# Design review: a nanobody against chloroplast IF-1

A site that mixes hydrophobic side chains, charged groups and open backbone poses a problem: a binder has to cover the greasy parts without burying polar atoms that have no partner. Here the site belongs to chloroplastic translation initiation factor IF-1 from Chlorophyceae, and the binder is a 124-residue nanobody. All structures and outcomes are computed, and no binding has been measured.

Target sequence: MNQLKKSFSPTEGKKDQNNLINDPQKNKQKKQKKLVDMEGLVTHNLSNGKFRLKLENGVEVIGHLSGKIRQNRIKIVVGDKVTVELSPYDLTKGRITYRHR

Starting nanobody: QVQLQESGGGLVQAGGSLRLSCAASGRTSSILFMGWFRQAPGKEREFVATVMRSVDFTVYADFVKGRFTLSRDNAKNMVYLQMNSLKPEDTAVYYCGALISLTRAVAPSSYSYWGQGTQVTVSS

Backbone model:
């Protein structure tokens, strides 16, 4: 177990994607990103910025709003399609970083 | 039920290369990640590299430092680990694992299915 923690650096770039509307760098493929972006459908509002999501691979996760989604006052409702950021170190929860129209 | 079979291990001199293969069979559509782990005598199984089945996302352990490349062929349910610049410290049994639930993709304890392993021995 301790060896796995040493093999994944938590200090590598963790830039949110698609939160900055006028930021073309969102498509930048930073090698330091250690997270996977997936698309999901909001199926339930769980309150306190948490939502149940059904991902494109058919599995369900709990997503919570990123700081940038909150800063931009983006409302998330049931039926929305969102981008969720997942960590291979904890796939049980994700961070909602973008709302698709 | 998923079955995994590794191949490609062997004896190689330091600085050399090996390519490991892992074939999955059975209910392969349930696989979320396929990955490689290794275990040296007296040590715990440690994460090497893993890749998602559904999207092109690969994670490597820090000690890999670009020496290993994990690739996949979803049509054949195969993953491959190209190991270059091998060091004596890489000597271990290498296991292929399949993750079928949303837990921790870098943790051996999260993987439900394992192959029997293939020995990699790197001489100095």
């Amino acid at each position: 177990m301790n060896q796995l923690k040493k093999s994944f650096s938590p200090t590598e770039g963790k830039k949110d994607q698609n939160n900055l509307i006028n930021d073309p760098q969102k498509n930048k493929q930073k090698k330091q990103k250690k997270l996977v972006d997936m698309e999901g459908l909001v199926t339930h509002n769980l309150s306190n910025g948490k939502f149940r999501l059904k991902l494109e691979n058919g599995v369900e996760v709990i997503g919570h709003l990123s700081g940038k989604i909150r800063q931009n006052r983006i409302k998330i409702v049931v039926g929305d399609k969102v981008t969720v950021e997942l960590s291979p170190y904890d796939l049980t929860k994700g961070r909602i970083t973008y709302r698709h129209r | 039920q998923v079955q995994l079979q590794e191949s490609g291990g062997g004896l190689v001199q330091a600085g050399g290369s090996l390519r490991l293969s892992c074939a999955a069979s059975g209910r392969t559509s349930s696989i979320l990640f396929m990955g490689w782990f290794r275990q040296a005598p007296g040590k715990e199984r440690e994460f090497v590299a893993t890749v998602m089945r559904s999207v092109d996302f690969t994670v490597y352990a820090d000690f890999v430092k670009g020496r290993f490349t994990l690739s996949r062929d979803n049509a054949k349910n195969m993953v491959y680990l190209q190991m270059n610049s091998l060091k004596p410290e890489d000597t271990a049994v290498y296991y292929c694992g399949a993750l079928i639930s949303l837990t921790r993709a870098v943790a051996p304890s999260s993987y439900s299915y394992w192959g029997q392993g293939t020995q990699v021995t790197v001489s100095s």

Numbering runs sequentially along each chain and follows no antibody scheme. Each candidate is made from, and compared with, the best design so far, called the template.

At the start, binder M52 and F57 in CDR2 together cover target K34, L35, V36, M38 and P88. CDR3 follows the target loop that carries P88, Y89 and L91, with binder T103 and A105 forming backbone-to-backbone hydrogen bonds to L91 and P88, respectively.

## 1. V106F

V106F in CDR3 is predicted to strongly disfavor binding. The valine rests against target P88 and Y89, whereas the phenylalanine candidate has no reliable placement on the target. The ring may be too bulky to sit beside the hydrogen-bonded stretch of CDR3.

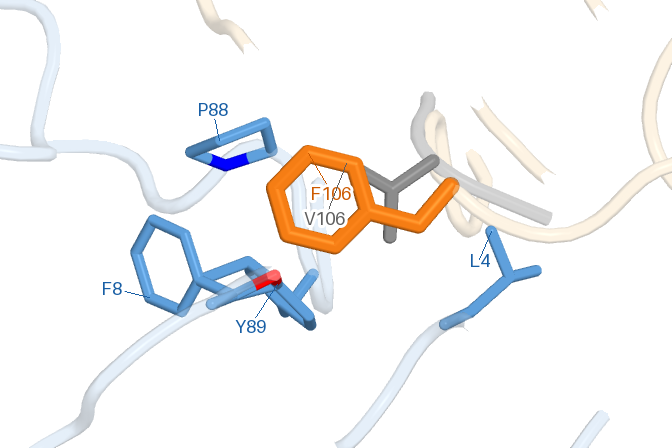
V106F laid onto the template's pose near target P88 and Y89, with the old side chain gray, the new one orange and target residues blue. Dashes in these pictures mark polar contacts in a single prediction; the description keeps to bonds found in a majority of the models.

## 2. F33R

The F33R variant's engagement with the target likely fades sharply. F33 in CDR1 lies against target L91, and with arginine the model finds no convincing complex. A charged group is probably a poor substitute for a ring covering a leucine.

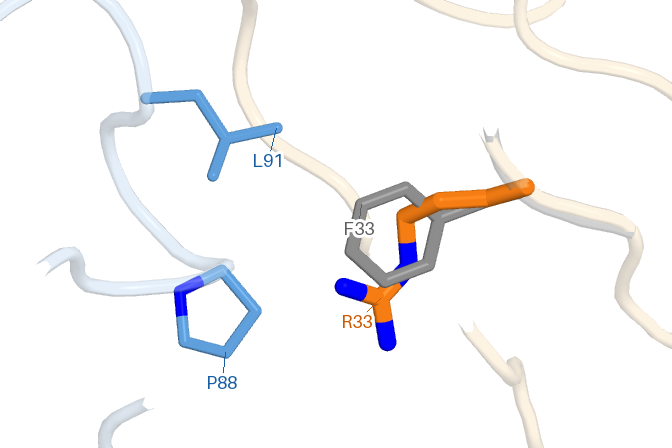
F33R laid onto the template's pose, with target P88 and L91.

## 3. V55K

Judged against the template, V55K confers improved predicted binding. This CDR2 valine only grazes target V36 and E56. Lysine reaches further, lying against target M38, hydrogen bonding to the backbone of D37 and forming a salt bridge with E56. Its hydrocarbon stem and charged tip appear well matched to a spot where hydrophobic and acidic groups meet. V55K enters the template.

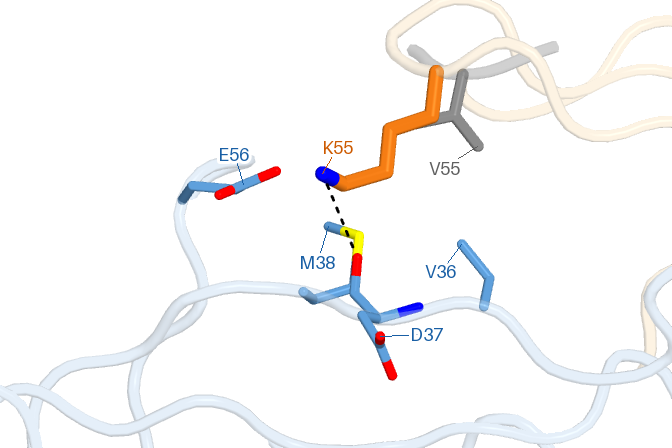
V55K with target V36, D37, M38 and E56.

## 4. L102I

The prediction places L102I about level with the template. In CDR3, leucine contacts target V59 and L91, and isoleucine keeps both while adding T92. Rearranging the same hydrophobic volume seems to make little difference, and leucine stays.

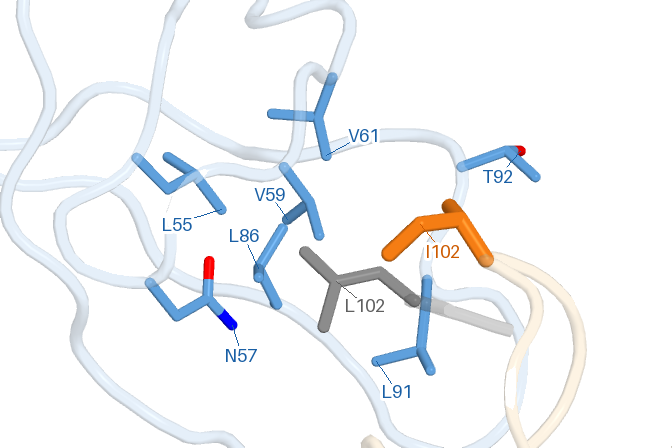
L102I among target residues including V59, L91 and T92.

## 5. A105T

A105T is predicted to weigh heavily against binding. Binder A105 both touches target P88 and shares a backbone hydrogen bond with it, while the threonine candidate cannot be positioned with confidence. A branched side chain may prevent the two backbones from approaching closely enough.

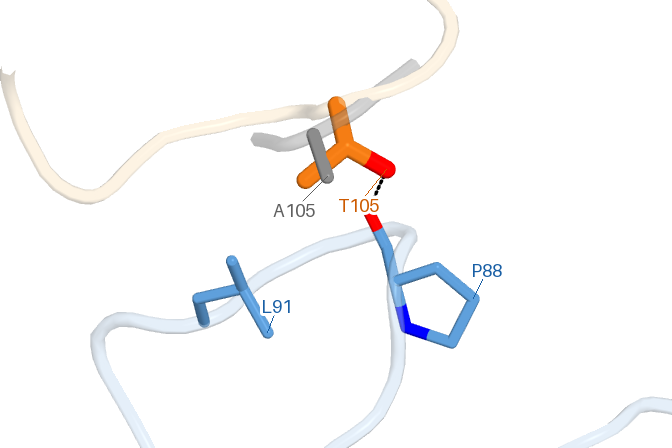
A105T with target P88 and L91.

## 6. S110D

With S110D, engagement with the target likely intensifies. Neither serine nor aspartate at this CDR3 position makes a lasting contact with the target, and binder M52 loses its contact with target V36. The contacts do not explain the gain, though an effect on loop shape or overall charge is possible. S110D is carried forward.

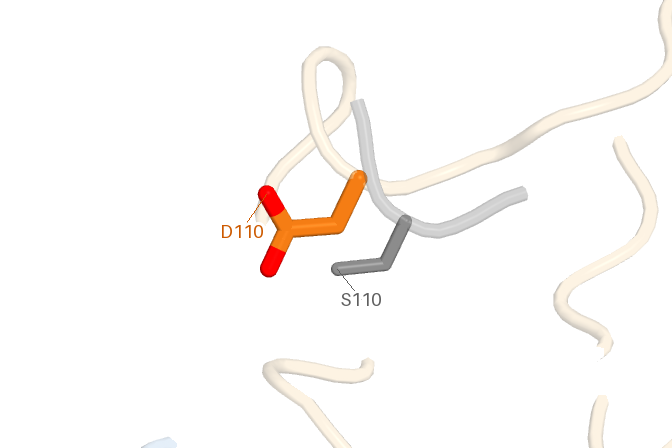
S110D, with no target residue near enough to be drawn.

## 7. F57E

Relative to the template, F57E confers greatly diminished predicted binding. The CDR2 phenylalanine spans target K34, L35, V36 and P88, and with glutamate no dependable pose emerges. Despite the nearby lysine, this patch seems to call for a broad nonpolar face more than a complementary charge.

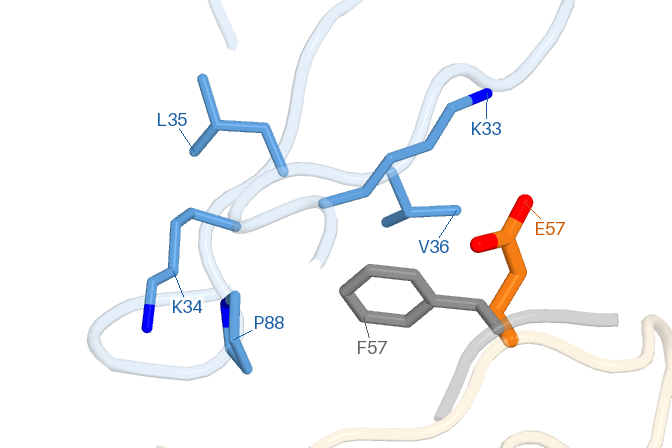
F57E laid onto the template's pose, with target K33, K34, L35, V36 and P88.

## 8. F57Y

F57Y ranks below the template in the prediction. Tyrosine keeps all four of phenylalanine's partners and adds a hydrogen bond to the backbone of target K34, while binder K55 gains contact with target D37. The extra bond may not repay the cost of stripping water from the hydroxyl. More contacts need not make a better design, and F57 stays.

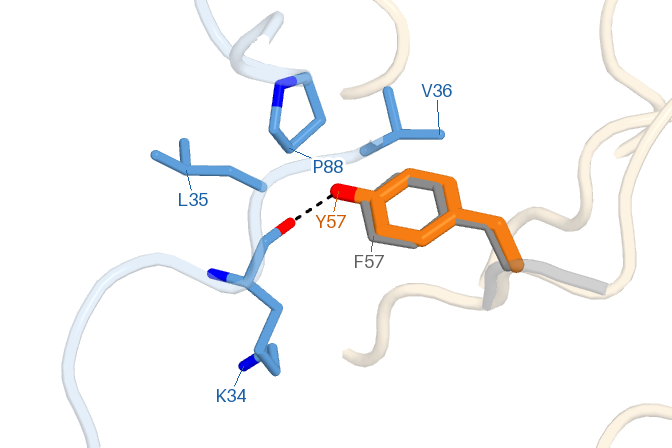
F57Y with target K34, L35, V36 and P88, the old binder laid onto the new pose.

## 9. L32F/S101R/S112A

Together, L32F/S101R/S112A are predicted to favor binding. In CDR1, L32 touches target V59, and the larger F32 reaches target N57 as well. CDR3 positions 101 and 112 have no persistent target contact before or after. The ring offers the most visible explanation, but no replacement is tested alone, so the credit belongs to the set. All three join the template.

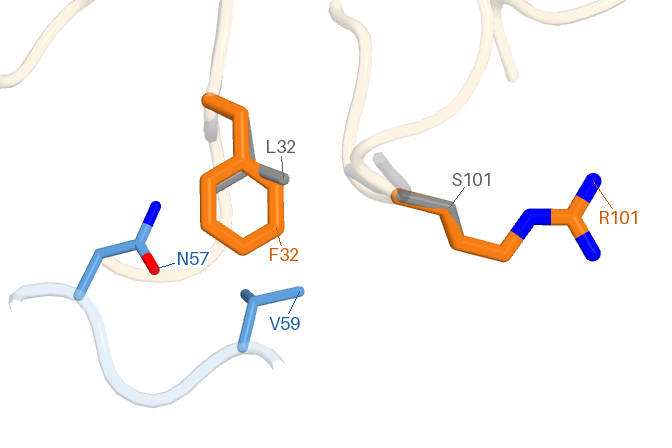
L32F and S101R with target N57 and V59, the old binder laid onto the new pose.

## 10. D56S

The D56S variant's hold on the target likely weakens greatly. Neither side chain at this CDR2 position contacts the target consistently, so the interface offers no direct explanation. Binder D56 lies between K55 and F57 and may help to keep their loop in shape.

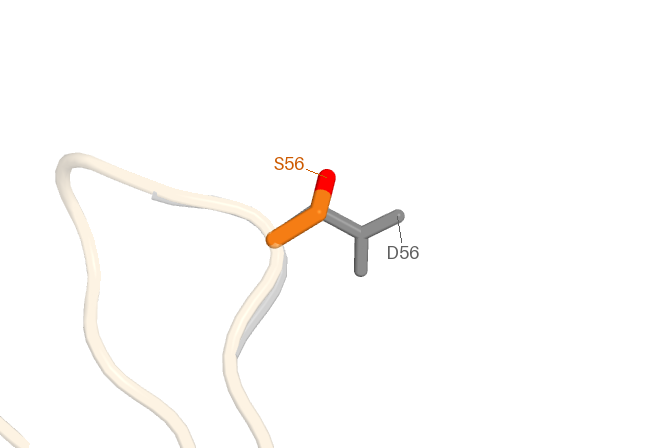
D56S, the old binder laid onto the new pose, with no target residue within drawing range.

## 11. K55V/T103A/P108E

Against the template, K55V/T103A/P108E confers much poorer predicted binding. Returning to valine gives up the hydrogen bond, salt bridge and packing that lysine makes with target D37, E56 and M38. Binder A103 retains the backbone bond to target L91, and position 108 has no stable contact either way. The pose moves, and binder F32 loses target N57. Removing the lysine probably contributes, given candidate 3, but the other two replacements may share the cost.

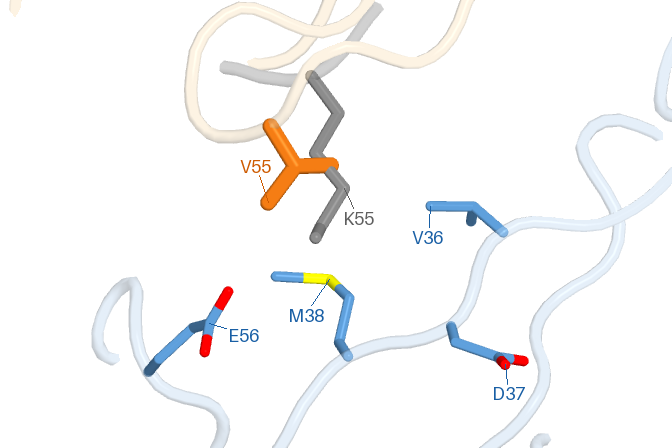
K55V with target V36, D37, M38 and E56.

## 12. V106F

Tried on the current template, V106F is predicted to fall far below it. Valine here touches only target Y89, while phenylalanine contacts both P88 and Y89 in a shifted pose. As in candidate 1, the ring appears too large, and it may fit only by displacing the binder.

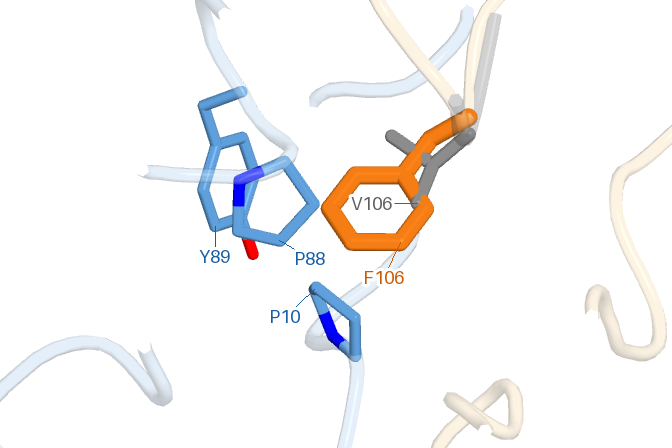
V106F with target P10, P88 and Y89, the old binder laid onto the new pose.

## 13. K55R/V59A/L102D

K55R/V59A/L102D is predicted to strongly disfavor binding. The model gives no trustworthy pose for this candidate, which reshapes the salt-bridging K55, trims binder V59 where it meets target P88, and puts a carboxylate where L102 meets target V59 and L91. A charge on that hydrophobic surface is a plausible cause, but the effects cannot be separated.

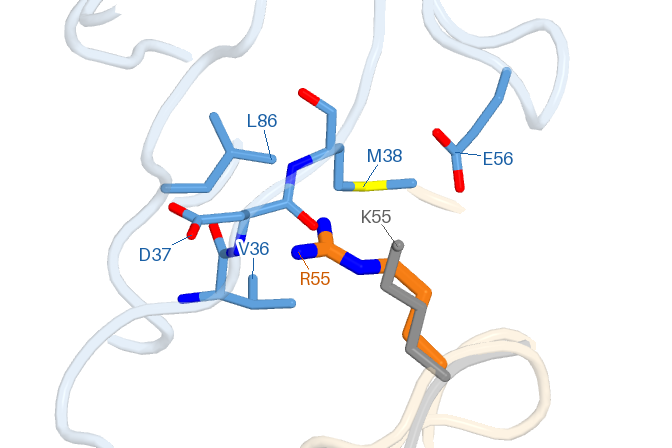
K55R laid onto the template's pose, with target V36, D37, M38, E56 and L86.

## 14. F57Q

Engagement likely drops steeply with F57Q. The template's ring covers target K33 through V36 and P88. Glutamine keeps only V36 of these, and turns to target D37, hydrogen bonding to its backbone. The pose changes: binder M52 and V106 regain target V36 and P88, respectively, while K55 loses target M38. All three replacements at position 57 add polarity and fare worse, suggesting that the plain aromatic ring matters.

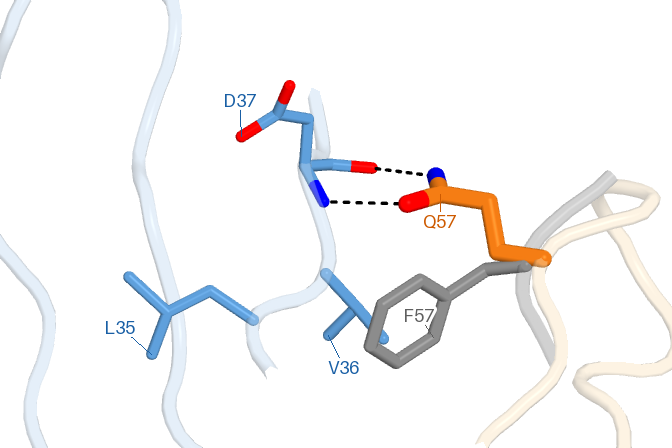
F57Q with target L35, V36 and D37, the old binder laid onto the new pose.

## 15. L102F

Compared with the template, L102F confers better predicted binding. Phenylalanine keeps leucine's contacts with target V59 and L91 and extends to target M38, L55 and L86. The pose adjusts, and binder F32 lets go of target N57. The ring appears to fill a hydrophobic hollow that leucine and isoleucine only partly occupy. L102F is adopted.

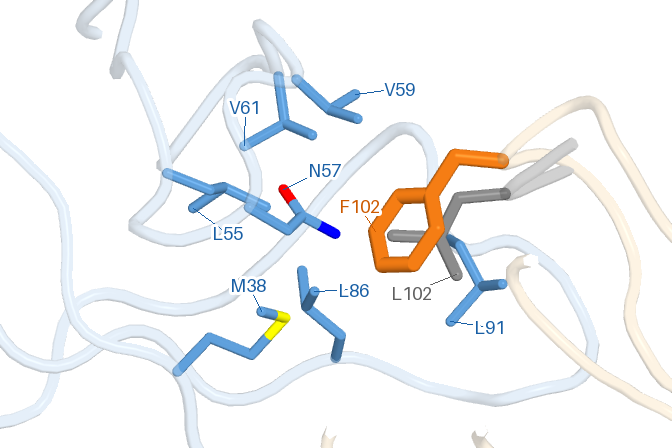
L102F among target residues including M38, L55, V59, L86 and L91.

## 16. R104M

The model puts R104M roughly on a par with the template. Arginine at this CDR3 position hydrogen bonds to the backbone of target Y89 in the starting design, but in the template it simply leans on that residue. Methionine does the same, and binder K55 picks up target V36. A long side chain seems sufficient here, with or without charge, and R104 stays.

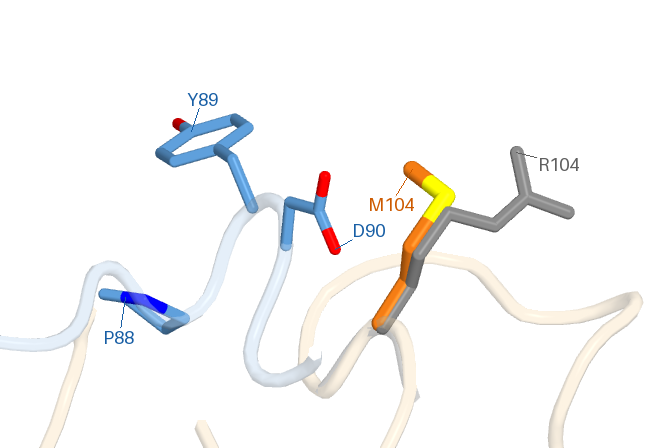
R104M with target P88, Y89 and D90.

## The resulting design

The best design is candidate 15, which carries L32F/V55K/S101R/L102F/S110D/S112A. It ranks far above the start, with a confidently predicted interface.

Final nanobody: QVQLQESGGGLVQAGGSLRLSCAASGRTSSIFFMGWFRQAPGKEREFVATVMRSKDFTVYADFVKGRFTLSRDNAKNMVYLQMNSLKPEDTAVYYCGALIRFTRAVAPSDYAYWGQGTQVTVSS

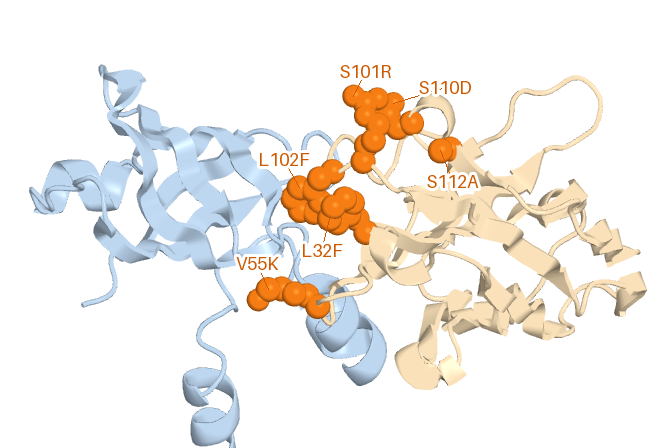
The final complex, with the target pale blue, the binder pale orange and side chains that differ from the start as orange spheres.

## What the predictions favor

The predictions favor a largely hydrophobic interface with a few well-placed polar bonds. Binder F102 fills the patch formed by target M38, L55, V59, L86 and L91, and F57 covers target K34 through V36 and P88. Binder F33 and F32 add rings against target L91 and V59, while binder M52 and V59 meet target M38 and P88. Lysine suits binder position 55, where it reaches target E56 and the backbone of D37.

Along the target's P88 to L91 loop, the modelled preference is for a close fit that preserves the backbone bonds of binder T103 and A105. That means alanine at 105 and a compact valine at 106, while 104 accepts arginine or methionine. Binder D56 and D110 are worth keeping despite their lack of steady contacts, as is the L32F/S101R/S112A set.

The changes the predictions discourage are charge at binder position 33, polar groups at 57, even a single hydroxyl, and extra bulk at 105 or 106.